# Questions of fit: a minibinder for YtxJ

Target, the bacillithiol system redox-active protein YtxJ from Haliscomenobacteraceae: MGFLDNIFRQQNADIFPEWKILQTEDQLDALIQDSHAKPVVLFKHSIYCGISARIMHQLEKDWNFNNEELDFYYLDLITFRPISNKIASVTGVVHQSPQVILLQEGQVRYHTSHHMISVTGLREALERA

Starting minibinder, 90 residues: DLYLDQFKLMLDSAEKLLEAAKKLLASNSDDDAVELQKAIYVYEDQVNSFKTIAAEMTPEPETPEAKEVGKEILELIKQIKAVIQAKKNQ

Structure prediction before any mutation:
């Protein structure tokens, strides 16, 4: 016990400051409602896959949204797999890893996965709304 | 080459799944059962990623390199099933 657990706890504690952490089903219910007031993005991510780590790094590096433009929620989809399953159930978006889903007015406006995830893609999706 | 790279990620996850299954068989511990469940989720996600990318990129015939990766995955699946069966027989 210890080194890897400390790394994982440290990594979660150090998630990019503009990003919120999704860890409960009640949070999921609340954020869907909150999407009526402000766009919400769900980022489903696995810390066990190097491609996912590269995509997360690219999102952090290119990040250019302020807190008034959207709420961004990070989900550790391995640890919180039941929440990941609930997202697929309530949104109708087939599970992928990694995956982003943009919610506005309680509706899915955009989703993409894997190598297609980018700040530019999210920005374009927001501007089409 | 996204197709081959994703197939190799699927292979890697199957190897880790086998290792997790062997550890649980040896230890019969709750911690190893949790780690096996996580390895199963990772493997499932890599299979899903591969299918999605293959369908979107090119439905072309497999290369010799991809066929070899596929054979290794099939062998790992056989070994994983054998370890799971051995665990059930405990």
């Amino acid at each position: 016990m210890g080194f890897l657990d400390n790394i994982f706890r440290q990594q979660n504690a150090d998630i990019f400051p503009e990003w919120k952490i999704l860890q409960t089903e009640d949070q999921l219910d609340a954020l869907i409602q909150d999407s009526h007031a402000k766009p919400v993005v769900l980022f489903k991510h696995s810390i066990y896959c190097g491609i996912s780590a590269r995509i997360m790094h690219q999102l952090e590096k290119d990040w250019n949204f302020n807190n008034e433009e959207l709420d961004f929620y990070y989900l550790d989809l391995i640890t919180f797999r039941p929440i990941s399953n609930k997202i697929a159930s309530v949104t109708g978006v087939v599970h992928q890893s990694p995956q982003v889903i943009l919610l506005q007015e309680g509706q899915v406006r955009y989703h993409t996965s894997h190598h297609m995830i980018s700040v530019t893609g999210l920005r374009e999706a927001l501007e089409r709304a | 080459d996204l197709y081959l790279d994703q197939f190799k990620l699927m292979l890697d996850s199957a190897e880790k799944l086998l290792e997790a299954a062997k550890k649980l068989l040896a230890s019969n511990s709750d911690d190893d059962a949790v780690e096996l469940q996580k390895a199963i989720y990772v493997y499932e996600d890599q299979v899903n990623s591969f299918k999605t990318i293959a369908a979107e990129m090119t439905p072309e015939p497999e290369t010799p390199e991809a066929k070899e990766v596929g054979k290794e995955i099939l062998e790992l699946i056989k070994q994983i099933k054998a370890v799971i069966q051995a665990k059930k027989n405990q």

The binder's helix 2 lies against target loop residues Tyr48, Ile78, His95, Ser97 and His114, and against helical Arg81. Its helix 1 touches target Ile51.

Nothing here is measured in a lab: both the structures and the effects of mutations are computed. Each trial mutates the working design, meaning the best binder so far.

## Trial 1

Is predicted binding gained or reduced with Y41L+S49I?

Result: Greatly reduced. On binder helix 2, Tyr41 rests against target Arg81, while Ser49 hydrogen-bonds to target His114 and the Ser97 backbone. Isoleucine cannot make those bonds, a plausible cost, but the variant has no reliable placement and neither mutation is tested alone.

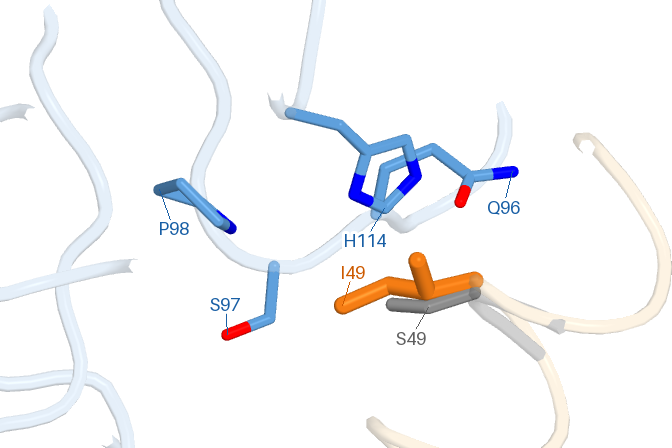
S49I overlaid on the earlier pose near target Ser97 and His114, with the old side chain gray, the new one orange and target residues blue. The close-ups each come from a single predicted structure, whose polar contacts are dashed; the text goes by what most predictions agree on, which may be fewer bonds.

## Trial 2

Could you tell me whether L9A+S49K improves affinity?

Result: No, predicted affinity drops sharply, and the pose becomes uncertain. Alanine shortens the helix 1 side chain that meets target Ile51. Lysine probably fits poorly where the binder's small Ser49 reaches the target backbone.

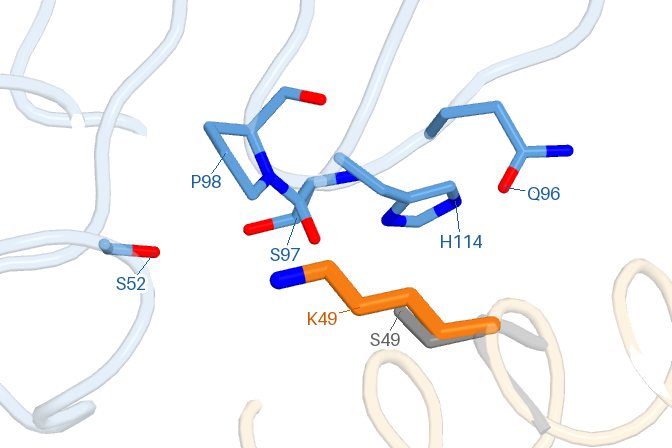
S49K overlaid on the earlier pose near target Gln96, Ser97 and His114.

## Trial 3

Following L2A+Y41H+E44K+S49L, how does the binder compare with the working design?

Result: It is predicted to bind far worse, with no dependable pose. Binder Leu2 only grazes target His115, but Glu44 forms a salt bridge with target Arg81, which lysine would likely repel. Losing binder Tyr41 and Ser49 may also contribute.

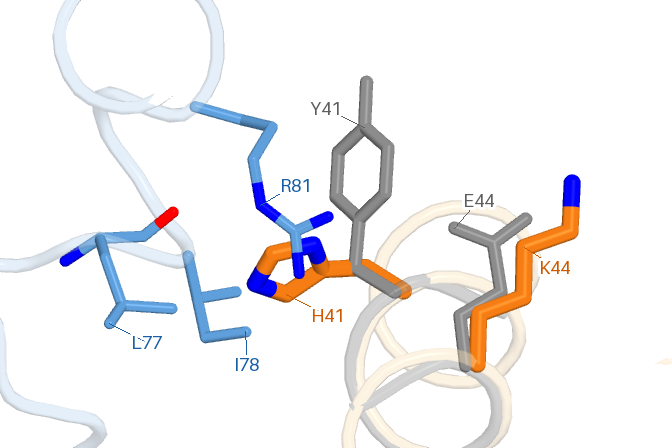
Y41H+E44K overlaid on the earlier pose near target Ile78 and Arg81.

## Trial 4

Does K38F+T52S strengthen the binder's hold?

Result: No, modelled binding gets weaker. On helix 2, Lys38 leans on target Ile78, and Thr52 brushes target Gln96 and His114. A rigid ring may fit less easily than lysine's flexible chain, though the new contacts cannot be established.

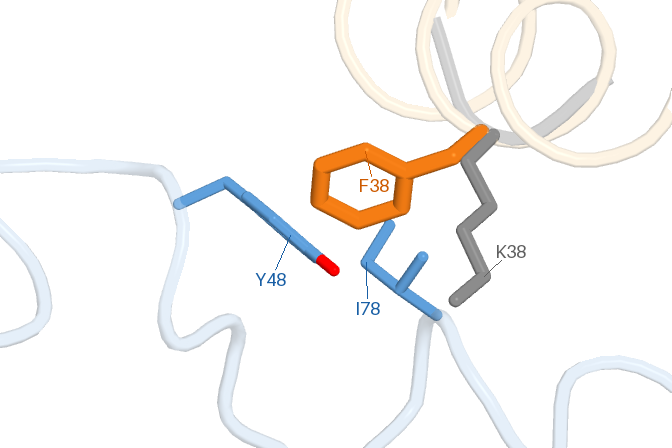
K38F overlaid on the earlier pose near target Tyr48 and Ile78.

## Trial 5

Is binding gained or reduced with Y41R+V42W+D45Q+N48I?

Result: Heavily reduced in the prediction, which settles on no pose. Binder Asp45 pairs with target Arg81 and hydrogen-bonds to target His95. Glutamine removes its charge, while Y41R brings a positive one nearby. Tryptophan may overcrowd binder Val42's place against target Tyr48 and Ile78. Binder Asn48 has only marginal contact to lose.

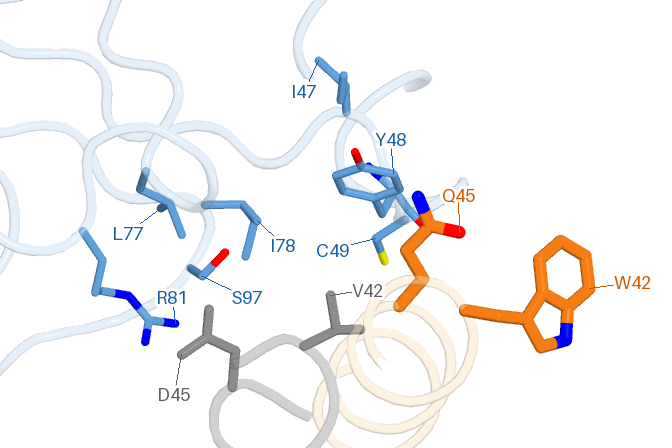
V42W+D45Q overlaid on the earlier pose near target Tyr48, Ile78 and Arg81.

## Trial 6

Could you say whether L9N+Y41L+V42K+E44D improves affinity?

Result: No, computed affinity falls steeply, and placement is unreliable. Polar side chains replace the binder's hydrophobic contacts with target Ile51, Tyr48 and Ile78. The shorter side chains at binder positions 41 and 44 may also reach target Arg81 less well.

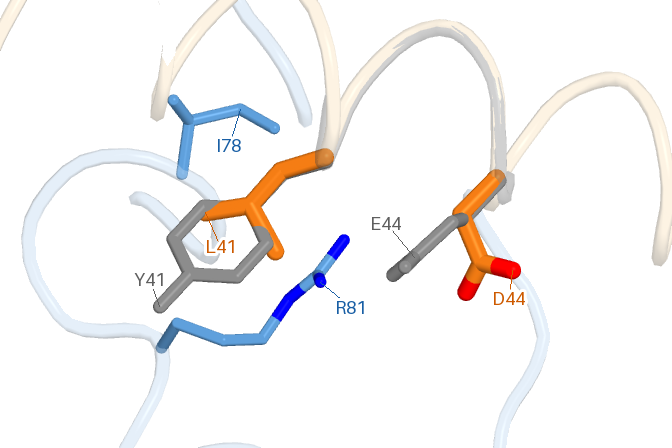
Y41L+E44D overlaid on the earlier pose near target Ile78 and Arg81.

## Trial 7

Following Q6L+K23L, how does the binder compare with the working design?

Result: It is predicted to bind better and becomes the working design. On helix 1, position 6 skims target Ile51 before and after, and position 23 has no lasting contact either way. Binder Ile53 newly meets target His114, but the mutated residues' own contacts do not explain the gain.

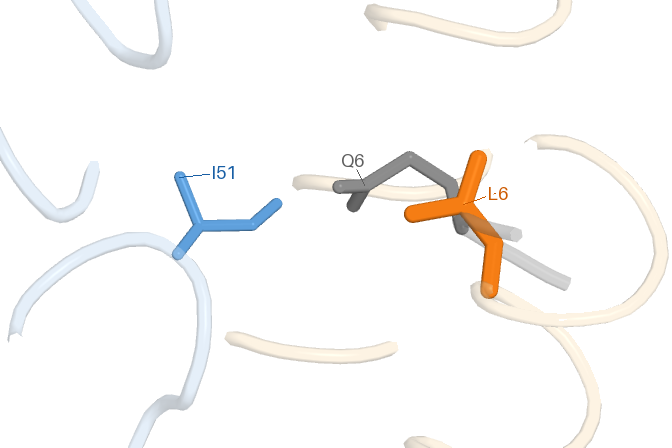
Q6L beside target Ile51.

## Trial 8

Does L9H+D45S strengthen the binder's hold?

Result: No, predicted binding is much weaker, with no trustworthy pose. Binder Leu9 only brushes target Gly50 here, whereas Asp45 engages target Arg81, His95 and Ser97. Short, neutral serine cannot keep the salt bridge, making it the likelier cause.

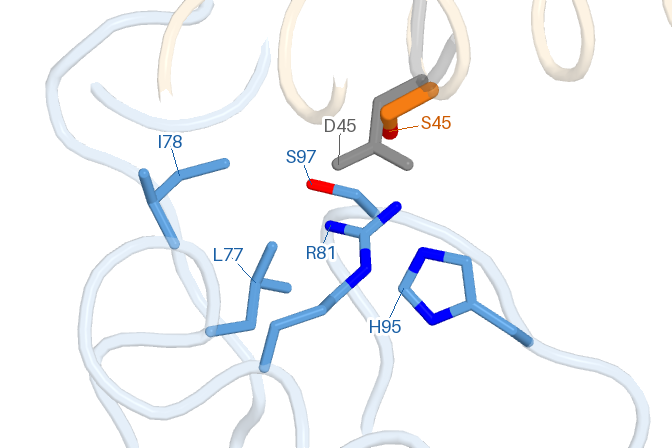
D45S overlaid on the earlier pose near target Arg81, His95 and Ser97.

## Trial 9

Is binding gained or reduced with L6N+Q46R+N48S+I53F?

Result: Modelled binding is greatly reduced, and the pose is unresolved. In the working design, Asn48 hydrogen-bonds to target Gln96 and the His95 backbone, which serine may not reach. Phenylalanine could crowd target His114. Binder Leu6 and Gln46 make only light contact, but their replacements could matter too.

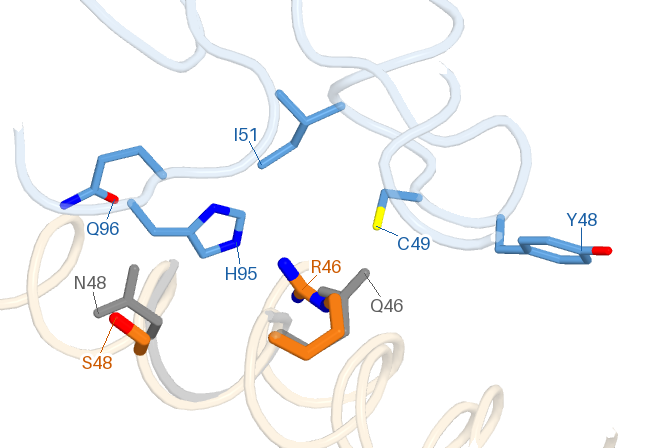
Q46R+N48S overlaid on the earlier pose near target Tyr48, His95 and Gln96.

## Trial 10

Can you tell me whether L6A+V42M improves affinity?

Result: No, predicted affinity drops. Binder Ala6 loses touch with target Ile51, and Met42 keeps target Tyr48 but loses Ile78. The pose shifts, perhaps to accommodate the longer methionine, and new contacts with target Leu4 and Phe8 do not compensate.

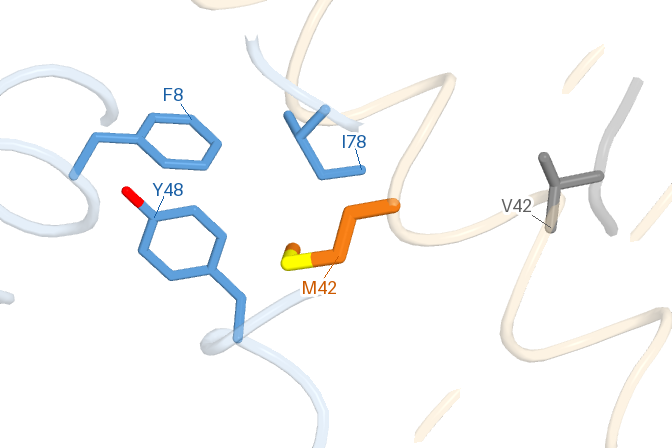
V42M near target Phe8, Tyr48 and Ile78, with the old binder overlaid on the new pose.

## Trial 11

Following K38R+Y41W, how does the binder compare with the working design?

Result: It is expected to bind comparably, and neither mutation is kept. Binder Arg38 retains target Ile78 and adds a hydrogen bond to target Thr79, while Trp41 still lies against target Arg81. Preserving positive charge and an aromatic ring may explain the tolerance.

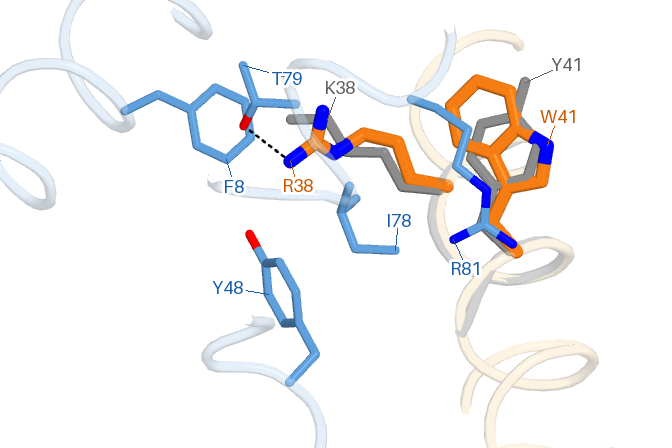
K38R+Y41W near target Ile78, Thr79 and Arg81, with the old binder overlaid on the new pose.

## Trial 12

Does L6R+Y41G+S49R+I53M strengthen the binder's hold?

Result: No, computed binding is far weaker, and no clear pose emerges. Glycine removes the ring against target Arg81 and may loosen helix 2, while arginine is probably too bulky for binder Ser49's place. The mutations near target Ile51 (L6R) and His114 (I53M) cannot be judged separately.

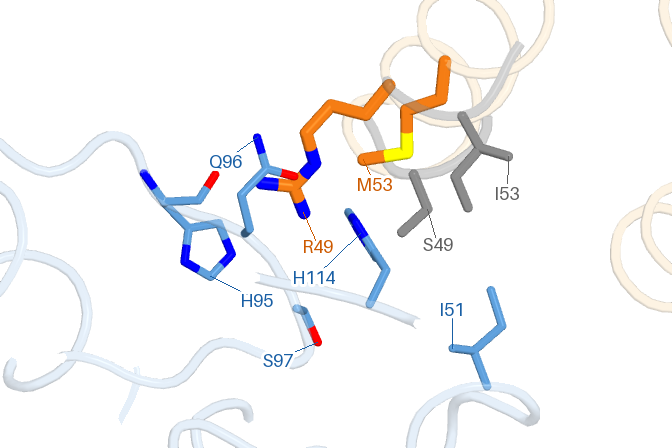
I53M+S49R overlaid on the earlier pose near target Ser97 and His114.

## Trial 13

Is binding gained or reduced with Q46M+T52V?

Result: Neither; predicted binding is about unchanged, and the working design stays. Binder Met46 makes fuller contact with target Cys49. Binder Val52 keeps target His114 but lacks threonine's hydrogen bond to target Gln96. That bond may be dispensable, or the two changes may cancel.

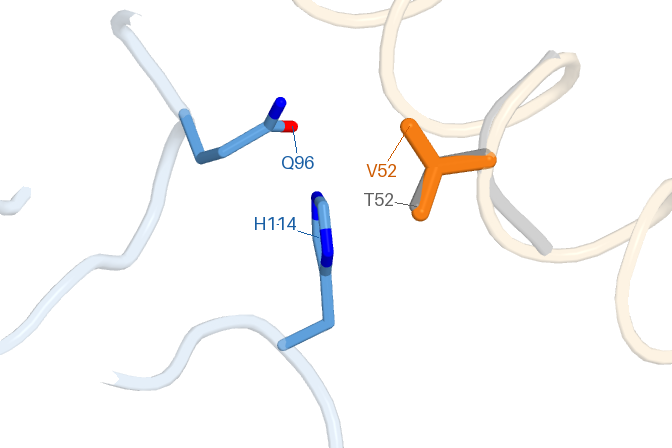
T52V near target Gln96 and His114, with the old binder overlaid on the new pose.

## Trial 14

Could you tell me whether E19I+A39I+E62Q+G70Q improves affinity?

Result: Yes, predicted affinity improves greatly, and all four mutations join the working design. None of these positions has a lasting contact beforehand. Now Ile19 on helix 1 meets target Ile7, and Ile39 on helix 2 meets target Leu4. Binder Ala20 also gains target Phe3 and Leu4, and binder Leu6 gains target His115.

Covering the hydrophobic face of the target's N-terminal helix is the likely benefit. Binder Gln62 (loop) and Gln70 (helix 3) stay out of contact, though no mutation is isolated.

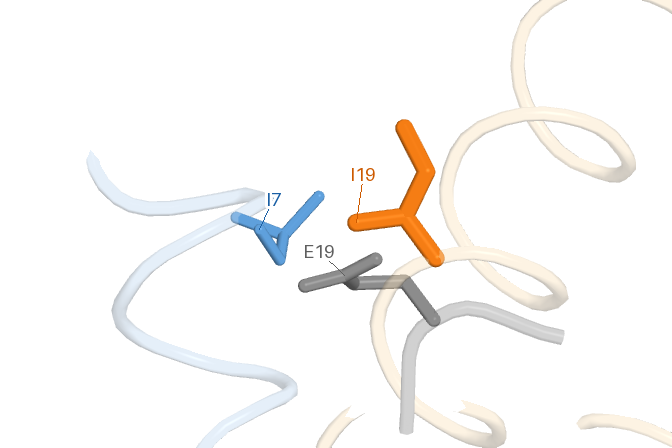
E19I near target Ile7, with the old binder overlaid on the new pose.

## Trial 15

Following L9E+K16R+Y41W+I53L, how does the binder compare with the working design?

Result: It is predicted to bind comparably and is not adopted. Binder Glu9 trades packing against target Gly50 and Ile51 for a salt bridge with target Arg54. Binder Arg16 keeps target Ile7 and Phe8, adding a hydrogen bond to the Ile7 backbone. Binder Trp41 adds target Ile78, while Leu53 loses target His114 and only grazes His115. Gains and losses may balance.

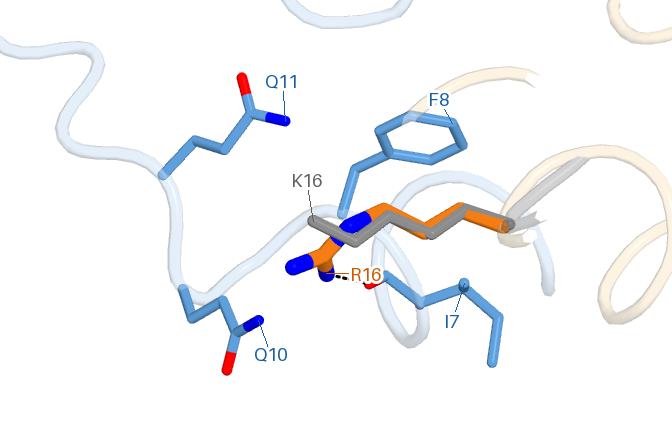
K16R near target Ile7 and Phe8.

## Trial 16

Does E15T+Q79E strengthen the binder's hold?

Result: No, modelled binding stays roughly level, and neither mutation is kept. Binder positions 15 (helix 1) and 79 (helix 3) have no persistent target contact before or after, which probably explains it.

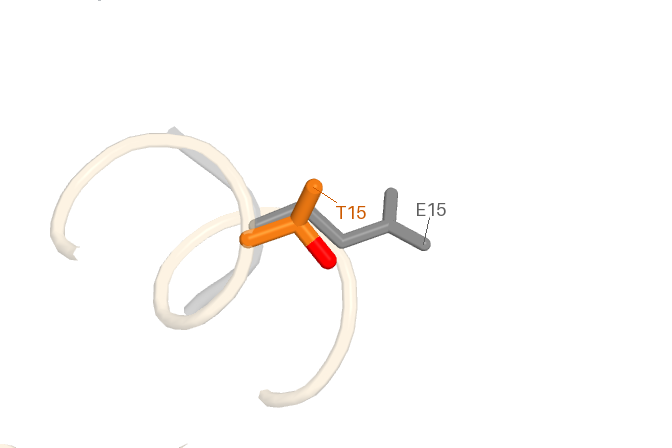
E15T, with no target residue close enough to draw.

## What does this target want from a binder?

The best design carries Q6L+E19I+K23L+A39I+E62Q+G70Q, from trials 7 and 14. It is predicted to bind far better than the start, with a confidently modelled interface.

Final sequence: DLYLDLFKLMLDSAEKLLIAAKLLLASNSDDDAVELQKIIYVYEDQVNSFKTIAAEMTPEPQTPEAKEVQKEILELIKQIKAVIQAKKNQ

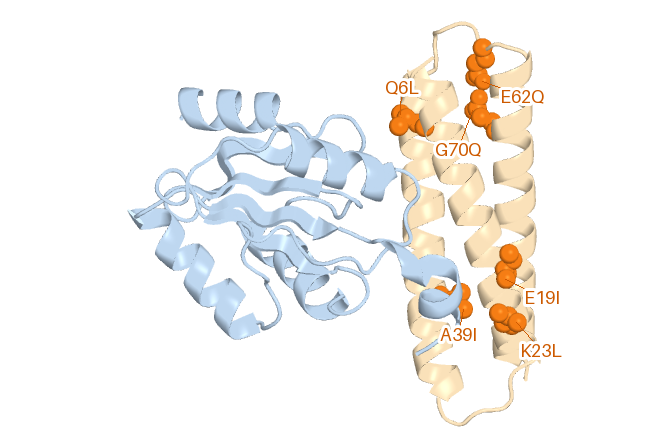
The final complex, with the target pale blue, the binder pale orange and side chains that differ from the start as orange spheres.

The predictions favor a polar center on binder helix 2: acidic Glu44 and Asp45 and an aromatic residue 41 for target Arg81, Asn48 for target Gln96, and small Ser49 for target Ser97 and His114.

Around it, they favor hydrophobic contacts. Binder Val42 meets target Tyr48 and Ile78, and binder Leu6 meets target Ile51 and His115. Binder Ile19, Ala20, Ile39 and the initially uninvolved Leu23 together cover target Phe3, Leu4 and Ile7. Binder position 9 accepts leucine or, in trial 15's combination, glutamate paired with target Arg54.

The predictions disfavor bulky residues at binder positions 42 and 49, losing the charge at 45, and nonaromatic residues at 41. Because every trial combines mutations, each preference remains an inference.